# Antibody variants against a CdiI immunity protein

The target was a CdiI immunity protein domain-containing protein from Hyphomicrobiales.

Target sequence: MSEADDLFELDQLIRAYLHQDMELEAASVPEAIGRYARLNDERTKASLAAAMDLFLHRFHNDLHAEFARRYRYDFMPDELGLDVPGFFQMVRAILADPAAYRRYETGGRAAHG

Starting antibody Fv, with each chain numbered sequentially: VH: QVQLVQSGAEVKKPGASVKVSCRASGYNIRRLVIHWVRQAPGQGLEWMGWSFKRYGETNYTQKFQGRVTLTTDTSINTAYMELSRLRPDDTAVYYCARLRRLTVFAYGLDPWGQGTLVTVSS VL: QSVLTQPPSASGSPGQSVTISCTGTSNDNGDYIPDSWYQHHPGKAPKLMIYEVNKRPSGVPDRFSGSKSGNTASLTVSGLQAEDEADYYCNSMANGDNSVFGGGTKLTVL

This is the structural model for those sequences.
Amino acid sequence: MSEADDLFELDQLIRAYLHQDMELEAASVPEAIGRYARLNDERTKASLAAAMDLFLHRFHNDLHAEFARRYRYDFMPDELGLDVPGFFQMVRAILADPAAYRRYETGGRAAHG
Amino acid sequence: QVQLVQSGAEVKKPGASVKVSCRASGYNIRRLVIHWVRQAPGQGLEWMGWSFKRYGETNYTQKFQGRVTLTTDTSINTAYMELSRLRPDDTAVYYCARLRRLTVFAYGLDPWGQGTLVTVSS
Amino acid sequence: QSVLTQPPSASGSPGQSVTISCTGTSNDNGDYIPDSWYQHHPGKAPKLMIYEVNKRPSGVPDRFSGSKSGNTASLTVSGLQAEDEADYYCNSMANGDNSVFGGGTKLTVL
């Protein structure tokens, strides 16, 4: 059984909502995540959160490379100036309050390090 | 909508090089995976390779390694395929096409450029 | 010569149905499973007709259908029309990395 089955809801978020043609449905990545949050029930969103946690645990020494292996033709967090954990934190925040997605449309890239 | 428009037909002598352009509109070409496919007269479609400017990646079939160079100029939203040391059997229509995510499980090539005829003759 | 094998030609009369087969090879480099079909009219760009074995992009008529059994994919064109006369290529595109086309089938509408 491939590990992709364990990460099914993460695959759904990235490949179905954040791919190259995302701009046909949403004006920004944060808006697309907000759309995901509106269109999916609480059980599905909990499964996404679990998949993100599983990804961080399973690949903790290799997060960028594994995210790239799975999703580089669709979306990578560096488009937003984020690493994988930072991107997952943004996803969680928008899942908790989808209407607040606009906070992340400009500030996320300017995360002063 | 993504559209791909290619450069015009070329006539070349054996031993020369050709550089075919593929200009994208409707999206930033940096984020596109651009595939190249050719069709020689009387032959089928032959996949050549792809480029992905975002990560500086290219991939070619073994047949074309050493002769094909795929590059991208993001300032004019254009991908290029350069084929060197041309032979008469490189005469073909050359197409660019975008790798498109169709579903969570599937990719396809859509759209395609209109094609560029390259004729190699003495 | 391709790891995806198609008949070189097929034909049918207007209004009939025709089925084009495409058989992939399993070998040490992996399985070549056809999953998509492209239509190519001479002088035009190829057009994606079927993906994920049996799904149609928007704008492709429902008289085009796909199926698979084992390593053999089939494209069926029903209600044949003159404009369906074209070359048809199966394709295998695992993970979006490598692409392989079949040799092509010239469909003639009699």

Every structure and binding outcome described here was predicted by computation, not measured.

## Heavy-chain p.Arg31Lys and p.Tyr55Phe

Heavy-chain p.Arg31Lys and p.Tyr55Phe gave a better predicted binder than the starting design. Lys31 kept arginine's salt bridge to target Glu79 and added a backbone hydrogen bond with target Gln20. Tyr55 had rested against target Met76, whereas Phe55 also reached Ala68 and Arg72. Dropping the hydroxyl may have let the ring settle into this patch, although neither mutation was tested alone. Despite losing some contacts elsewhere, this variant became the parent.

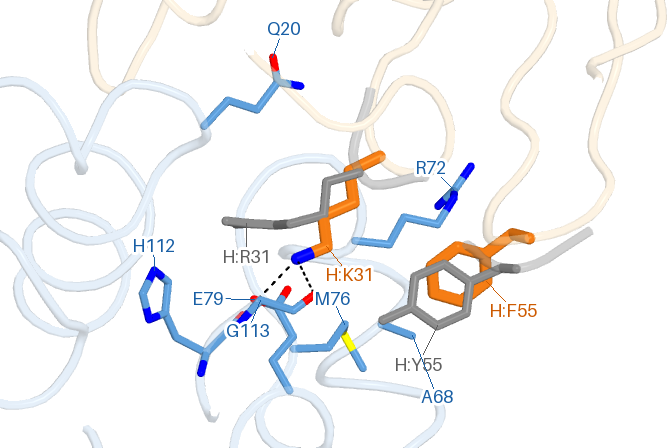
Heavy-chain p.Arg31Lys and p.Tyr55Phe with target Gln20, Ala68, Arg72, Met76 and Glu79, showing old side chains in gray, new ones in orange and target residues in blue. Only one of the repeated predictions is pictured each time, with dashes for its possible hydrogen bonds; the discussion ignores those that don't recur across predictions.

## Heavy-chain p.Phe52Trp and p.Arg100Lys

Together, heavy-chain p.Phe52Trp and p.Arg100Lys were predicted to be strongly deleterious. Trp52 lay against target Arg72 and Tyr73 as phenylalanine had, but heavy-chain Phe55 lost target Ala68, perhaps displaced by the larger ring. Arg100 had formed a salt bridge with target Asp21, which the shorter lysine only grazed. Keeping the charge had not preserved the interaction.

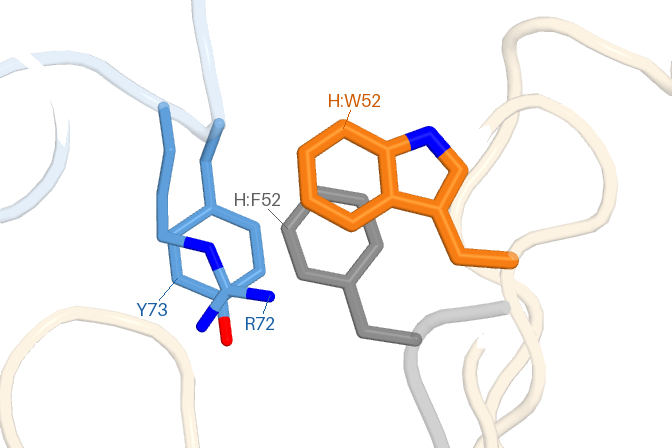
Heavy-chain p.Phe52Trp with target Arg72 and Tyr73.

## Heavy-chain p.Phe52Asp and p.Arg100Tyr

The variant with heavy-chain p.Phe52Asp and p.Arg100Tyr was predicted to bind far worse. It could not be placed reliably on the target, so its contacts were unknown. Aspartate offered no ring to lay against target Arg72 and Tyr73, and tyrosine no charge for target Asp21. Either loss could have mattered.

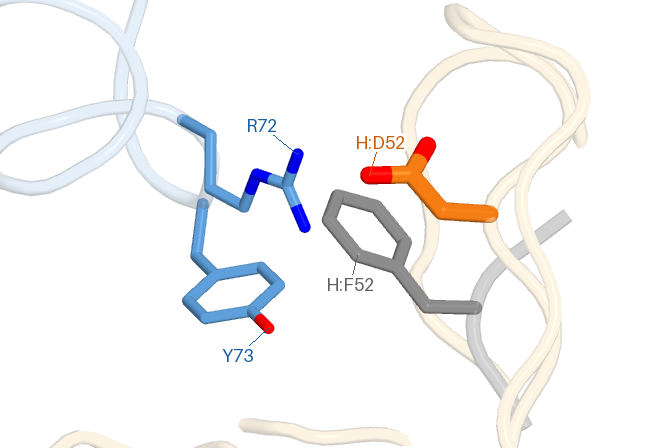
Heavy-chain p.Phe52Asp with target Arg72 and Tyr73.

## Heavy-chain p.Lys31Thr, p.Arg98Leu and p.Arg101Asp

Heavy-chain p.Lys31Thr, p.Arg98Leu and p.Arg101Asp were predicted to destabilize the complex severely, leaving its arrangement uncertain. In the parent, these residues had formed salt bridges with target Glu79, Asp21 and Asp74, respectively. All lost their positive charge, and Asp101 might have repelled the carboxylate that arginine had attracted.

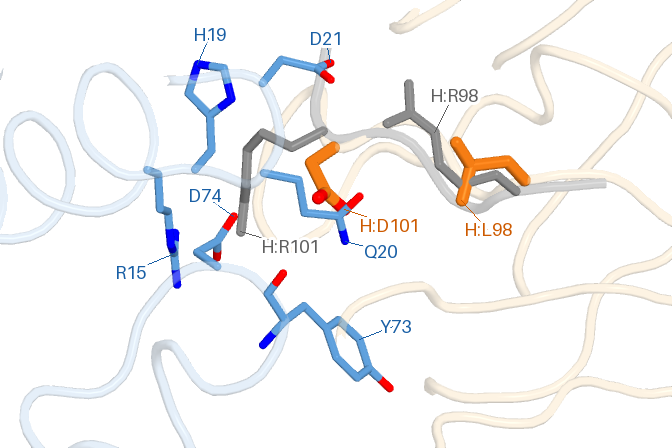
Heavy-chain p.Arg101Asp and p.Arg98Leu, laid onto the parent's pose, with target Arg15, His19, Asp21 and Asp74.

## Heavy-chain p.Arg98Met, p.Arg100Ala and p.Arg101Met

Combining heavy-chain p.Arg98Met, p.Arg100Ala and p.Arg101Met produced a much poorer predicted binder, with no dependable model of the complex. Methionine retains much of arginine's length, but neither it nor alanine could replace the salt bridges to target Asp21 and Asp74. This suggested that CDR-H3, the third heavy-chain binding loop, relied on its positive charge.

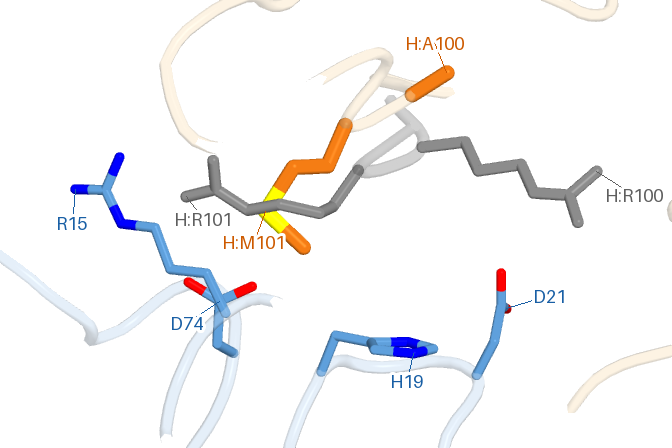
Heavy-chain p.Arg101Met and p.Arg100Ala with target Arg15, His19, Asp21 and Asp74.

## Heavy-chain p.Phe55Val and p.Leu99Gly

Heavy-chain p.Phe55Val with p.Leu99Gly was predicted to be very harmful, and no trustworthy binding orientation emerged. Phe55 had covered target Ala68, Arg72 and Met76, while Leu99 had leaned on target Tyr73. Shrinking both probably left gaps, and glycine may also have loosened the loop.

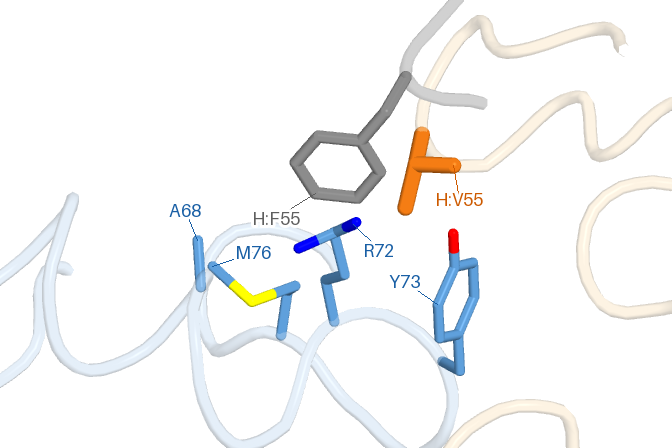
Heavy-chain p.Phe55Val with target Ala68, Arg72, Tyr73 and Met76.

## Heavy-chain p.Arg54Tyr and light-chain p.Asp97Glu

Heavy-chain p.Arg54Tyr and light-chain p.Asp97Glu were predicted to be beneficial. Tyr54 gave up arginine's salt bridges to target Asp78 and Glu79 but stayed against Met76 and Glu79. Light-chain Glu97 kept aspartate's hydrogen bond to target Tyr73, nestled against that residue and gained a salt bridge to target Arg72, plausibly through its extra reach. The individual contributions were unresolved, but the charge at heavy-chain position 54 appeared dispensable. This variant became the parent.

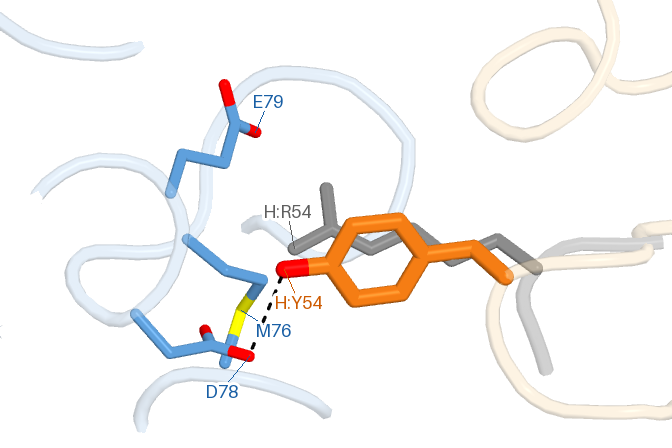
Heavy-chain p.Arg54Tyr with target Met76, Asp78 and Glu79.

## Heavy-chain p.Glu57Gln and p.Leu99Phe

With heavy-chain p.Glu57Gln and p.Leu99Phe, the antibody was predicted to bind worse. The salt bridge from Glu57 to target Arg72 became a hydrogen bond. Phe99 still met target Tyr73, but its bulk may have shifted its neighbors: heavy-chain Arg101 lost target His19, and hydrogen bonds from heavy-chain Val104 to target Arg15 and light-chain Glu97 to target Tyr73 disappeared.

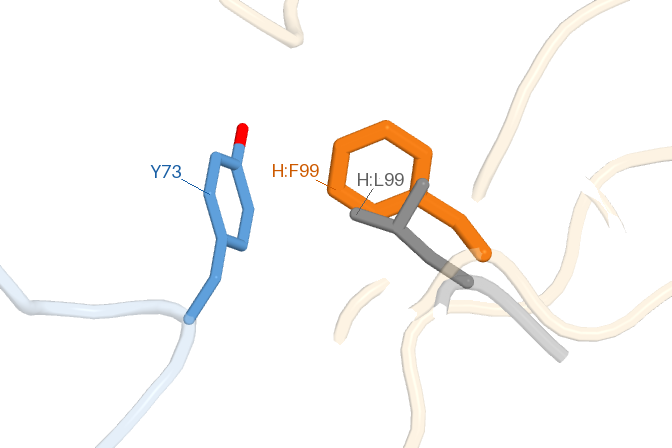
Heavy-chain p.Leu99Phe with target Tyr73.

## Heavy-chain p.Phe55Val and p.Val104Ser

Pairing heavy-chain p.Phe55Val with p.Val104Ser made a far poorer predicted binder. Val55 reached only target Arg72, leaving Ala68 and Met76. Val104 had sat against target Gln12 and Arg15, with a backbone hydrogen bond to the latter; serine offered just a hydrogen bond to Gln12. That polar contact apparently could not compensate for reduced packing at both sites.

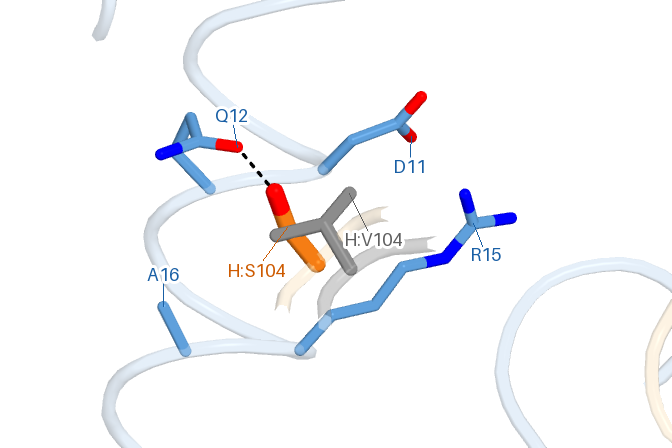
Heavy-chain p.Val104Ser with target Asp11, Gln12, Arg15 and Ala16.

## Heavy-chain p.Phe52Trp and p.Arg101Lys, light-chain p.Glu97Asp

Heavy-chain p.Phe52Trp and p.Arg101Lys, plus light-chain p.Glu97Asp, were predicted to be highly deleterious. Although each was chemically conservative, the complex could not be modelled with confidence. Trp52 enlarged the ring beside target Arg72 and Tyr73, while light-chain Asp97 shortened the reach toward them. Lysine may also have poorly reproduced Arg101's fit against target Arg15 and His19 and its salt bridge to Asp74.

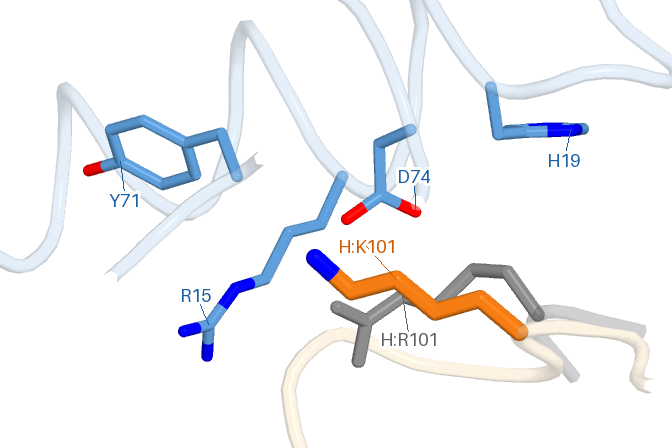
Heavy-chain p.Arg101Lys, laid onto the parent's pose, with target Arg15, His19, Tyr71 and Asp74.

## Heavy-chain p.Tyr107Leu and p.Gly108Met, light-chain p.Pro57Leu

Heavy-chain p.Tyr107Leu and p.Gly108Met, with light-chain p.Pro57Leu, were predicted to stabilize the complex. Leu107 lay against target Tyr73 as tyrosine had, so a ring seemed unnecessary there. The other two positions made no consistent target contact before or after. The contacts therefore did not explain the gain, and all three mutations were carried forward in the new parent.

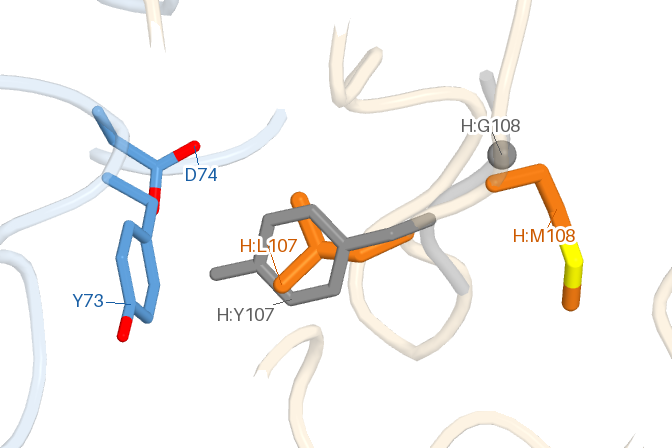
Heavy-chain p.Tyr107Leu and p.Gly108Met with target Tyr73 and Asp74.

## Heavy-chain p.Tyr27Ser and p.Phe55Glu

Heavy-chain p.Tyr27Ser and p.Phe55Glu were predicted to be harmful. Ser27 lost tyrosine's contact with target Gln20, and Glu55 left target Ala68 and only brushed Arg72 and Met76. New polar contacts elsewhere, including a salt bridge from heavy-chain Lys31 to target Glu23, apparently did not make up for the missing rings.

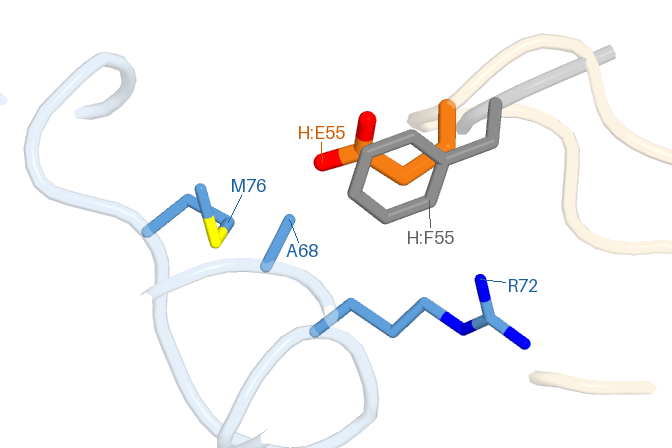
Heavy-chain p.Phe55Glu with target Ala68, Arg72 and Met76.

## Heavy-chain p.Phe55Trp and p.Arg98Ser

The variant carrying heavy-chain p.Phe55Trp and p.Arg98Ser was a poorer predicted binder. Trp55 preserved phenylalanine's contacts with target Ala68, Arg72 and Met76. Ser98, however, lost arginine's salt bridge to target Asp21 and hydrogen bond to Gln20, and heavy-chain Leu99 lost its backbone hydrogen bond to that glutamine. This made position 98 the likelier cause, without clearing tryptophan.

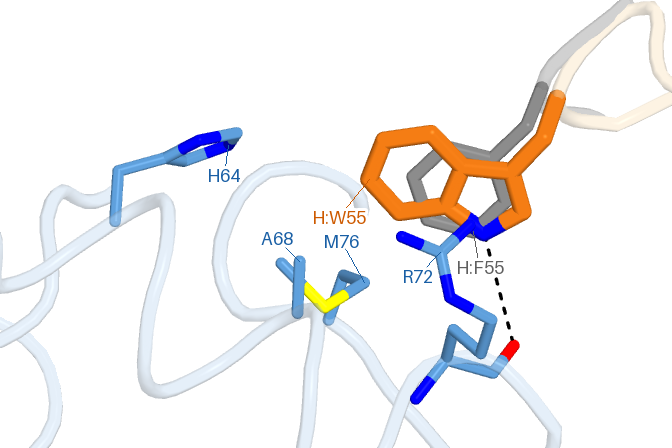
Heavy-chain p.Phe55Trp with target His64, Ala68, Arg72 and Met76.

## Heavy-chain p.Phe52Pro and p.Leu99Met

Heavy-chain p.Phe52Pro and p.Leu99Met were predicted to destabilize the complex greatly. Met99 kept leucine's contacts with target Gln20 and Tyr73, whereas Pro52 lost hold of target Arg72 and Tyr73. Heavy-chain Phe55 also slipped off target Met76. Proline seemed the more probable source of trouble, since it removed the aromatic ring and may have distorted the backbone.

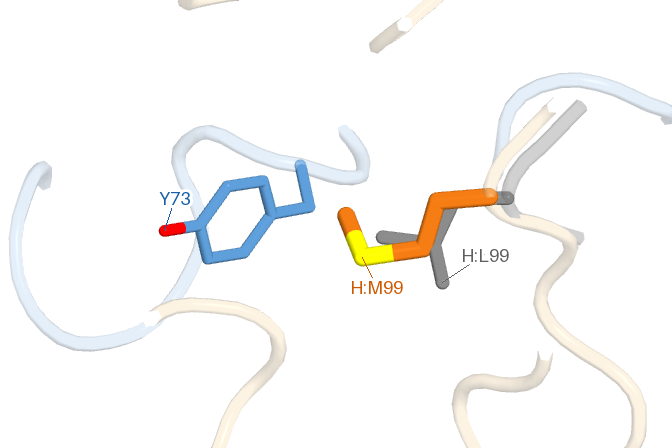
Heavy-chain p.Leu99Met with target Tyr73.

## Heavy-chain p.Glu57Arg and p.Leu107Gly

Heavy-chain p.Glu57Arg with p.Leu107Gly was predicted to bind much worse, and its position on the target was unresolved. Arg57 put a positive charge where glutamate had paired with target Arg72, probably turning attraction into repulsion. Gly107 removed a side chain that had supported target Tyr73.

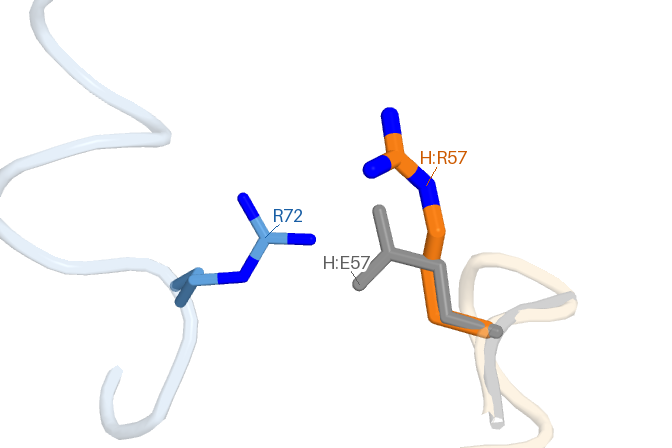
Heavy-chain p.Glu57Arg, laid onto the parent's pose, with target Arg72.

## The final design and what the predictions favored

The best design carried heavy-chain p.Arg31Lys, p.Arg54Tyr, p.Tyr55Phe, p.Tyr107Leu and p.Gly108Met, with light-chain p.Pro57Leu and p.Asp97Glu. It was predicted to bind far better than the start, with a confidently modelled interface.

Final sequence: VH: QVQLVQSGAEVKKPGASVKVSCRASGYNIRKLVIHWVRQAPGQGLEWMGWSFKYFGETNYTQKFQGRVTLTTDTSINTAYMELSRLRPDDTAVYYCARLRRLTVFALMLDPWGQGTLVTVSS VL: QSVLTQPPSASGSPGQSVTISCTGTSNDNGDYIPDSWYQHHPGKAPKLMIYEVNKRLSGVPDRFSGSKSGNTASLTVSGLQAEDEADYYCNSMANGENSVFGGGTKLTVL

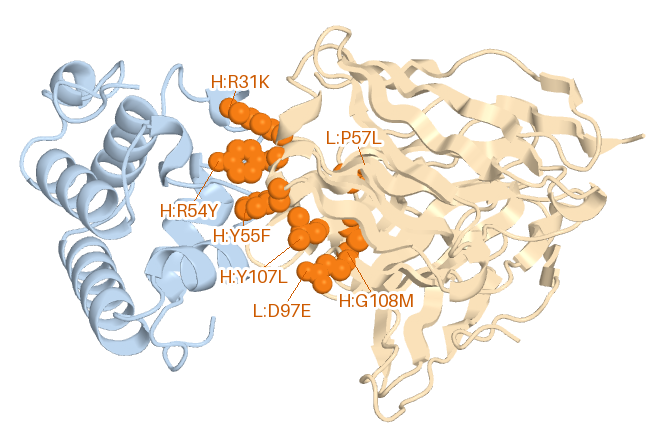
The final complex, with the target in pale blue, the antibody in pale orange and side chains differing from the start as orange spheres.

Because mutations always came in groups, preferences at single positions remained inferences. The predictions favored close, largely nonpolar packing around target Tyr73, supplied by heavy-chain Val33, Phe52, Leu99 and Leu107, with light-chain Glu97 adding a hydrogen bond. They also favored aromatic heavy-chain Tyr54 and Phe55 over target Met76, Tyr27 against target Gln20, and Val104 against target Gln12 and Arg15.

Around this packing, they favored complementary charges: heavy-chain Arg98 and Arg100 for target Asp21, Arg101 for target Asp74, Lys31 for target Glu79, and Glu57 for target Arg72. The changes to avoid were removing or reversing those charges, swapping those arginines even for lysine, replacing Phe52, and putting small or polar residues at heavy-chain positions 55, 99, 104 or 107.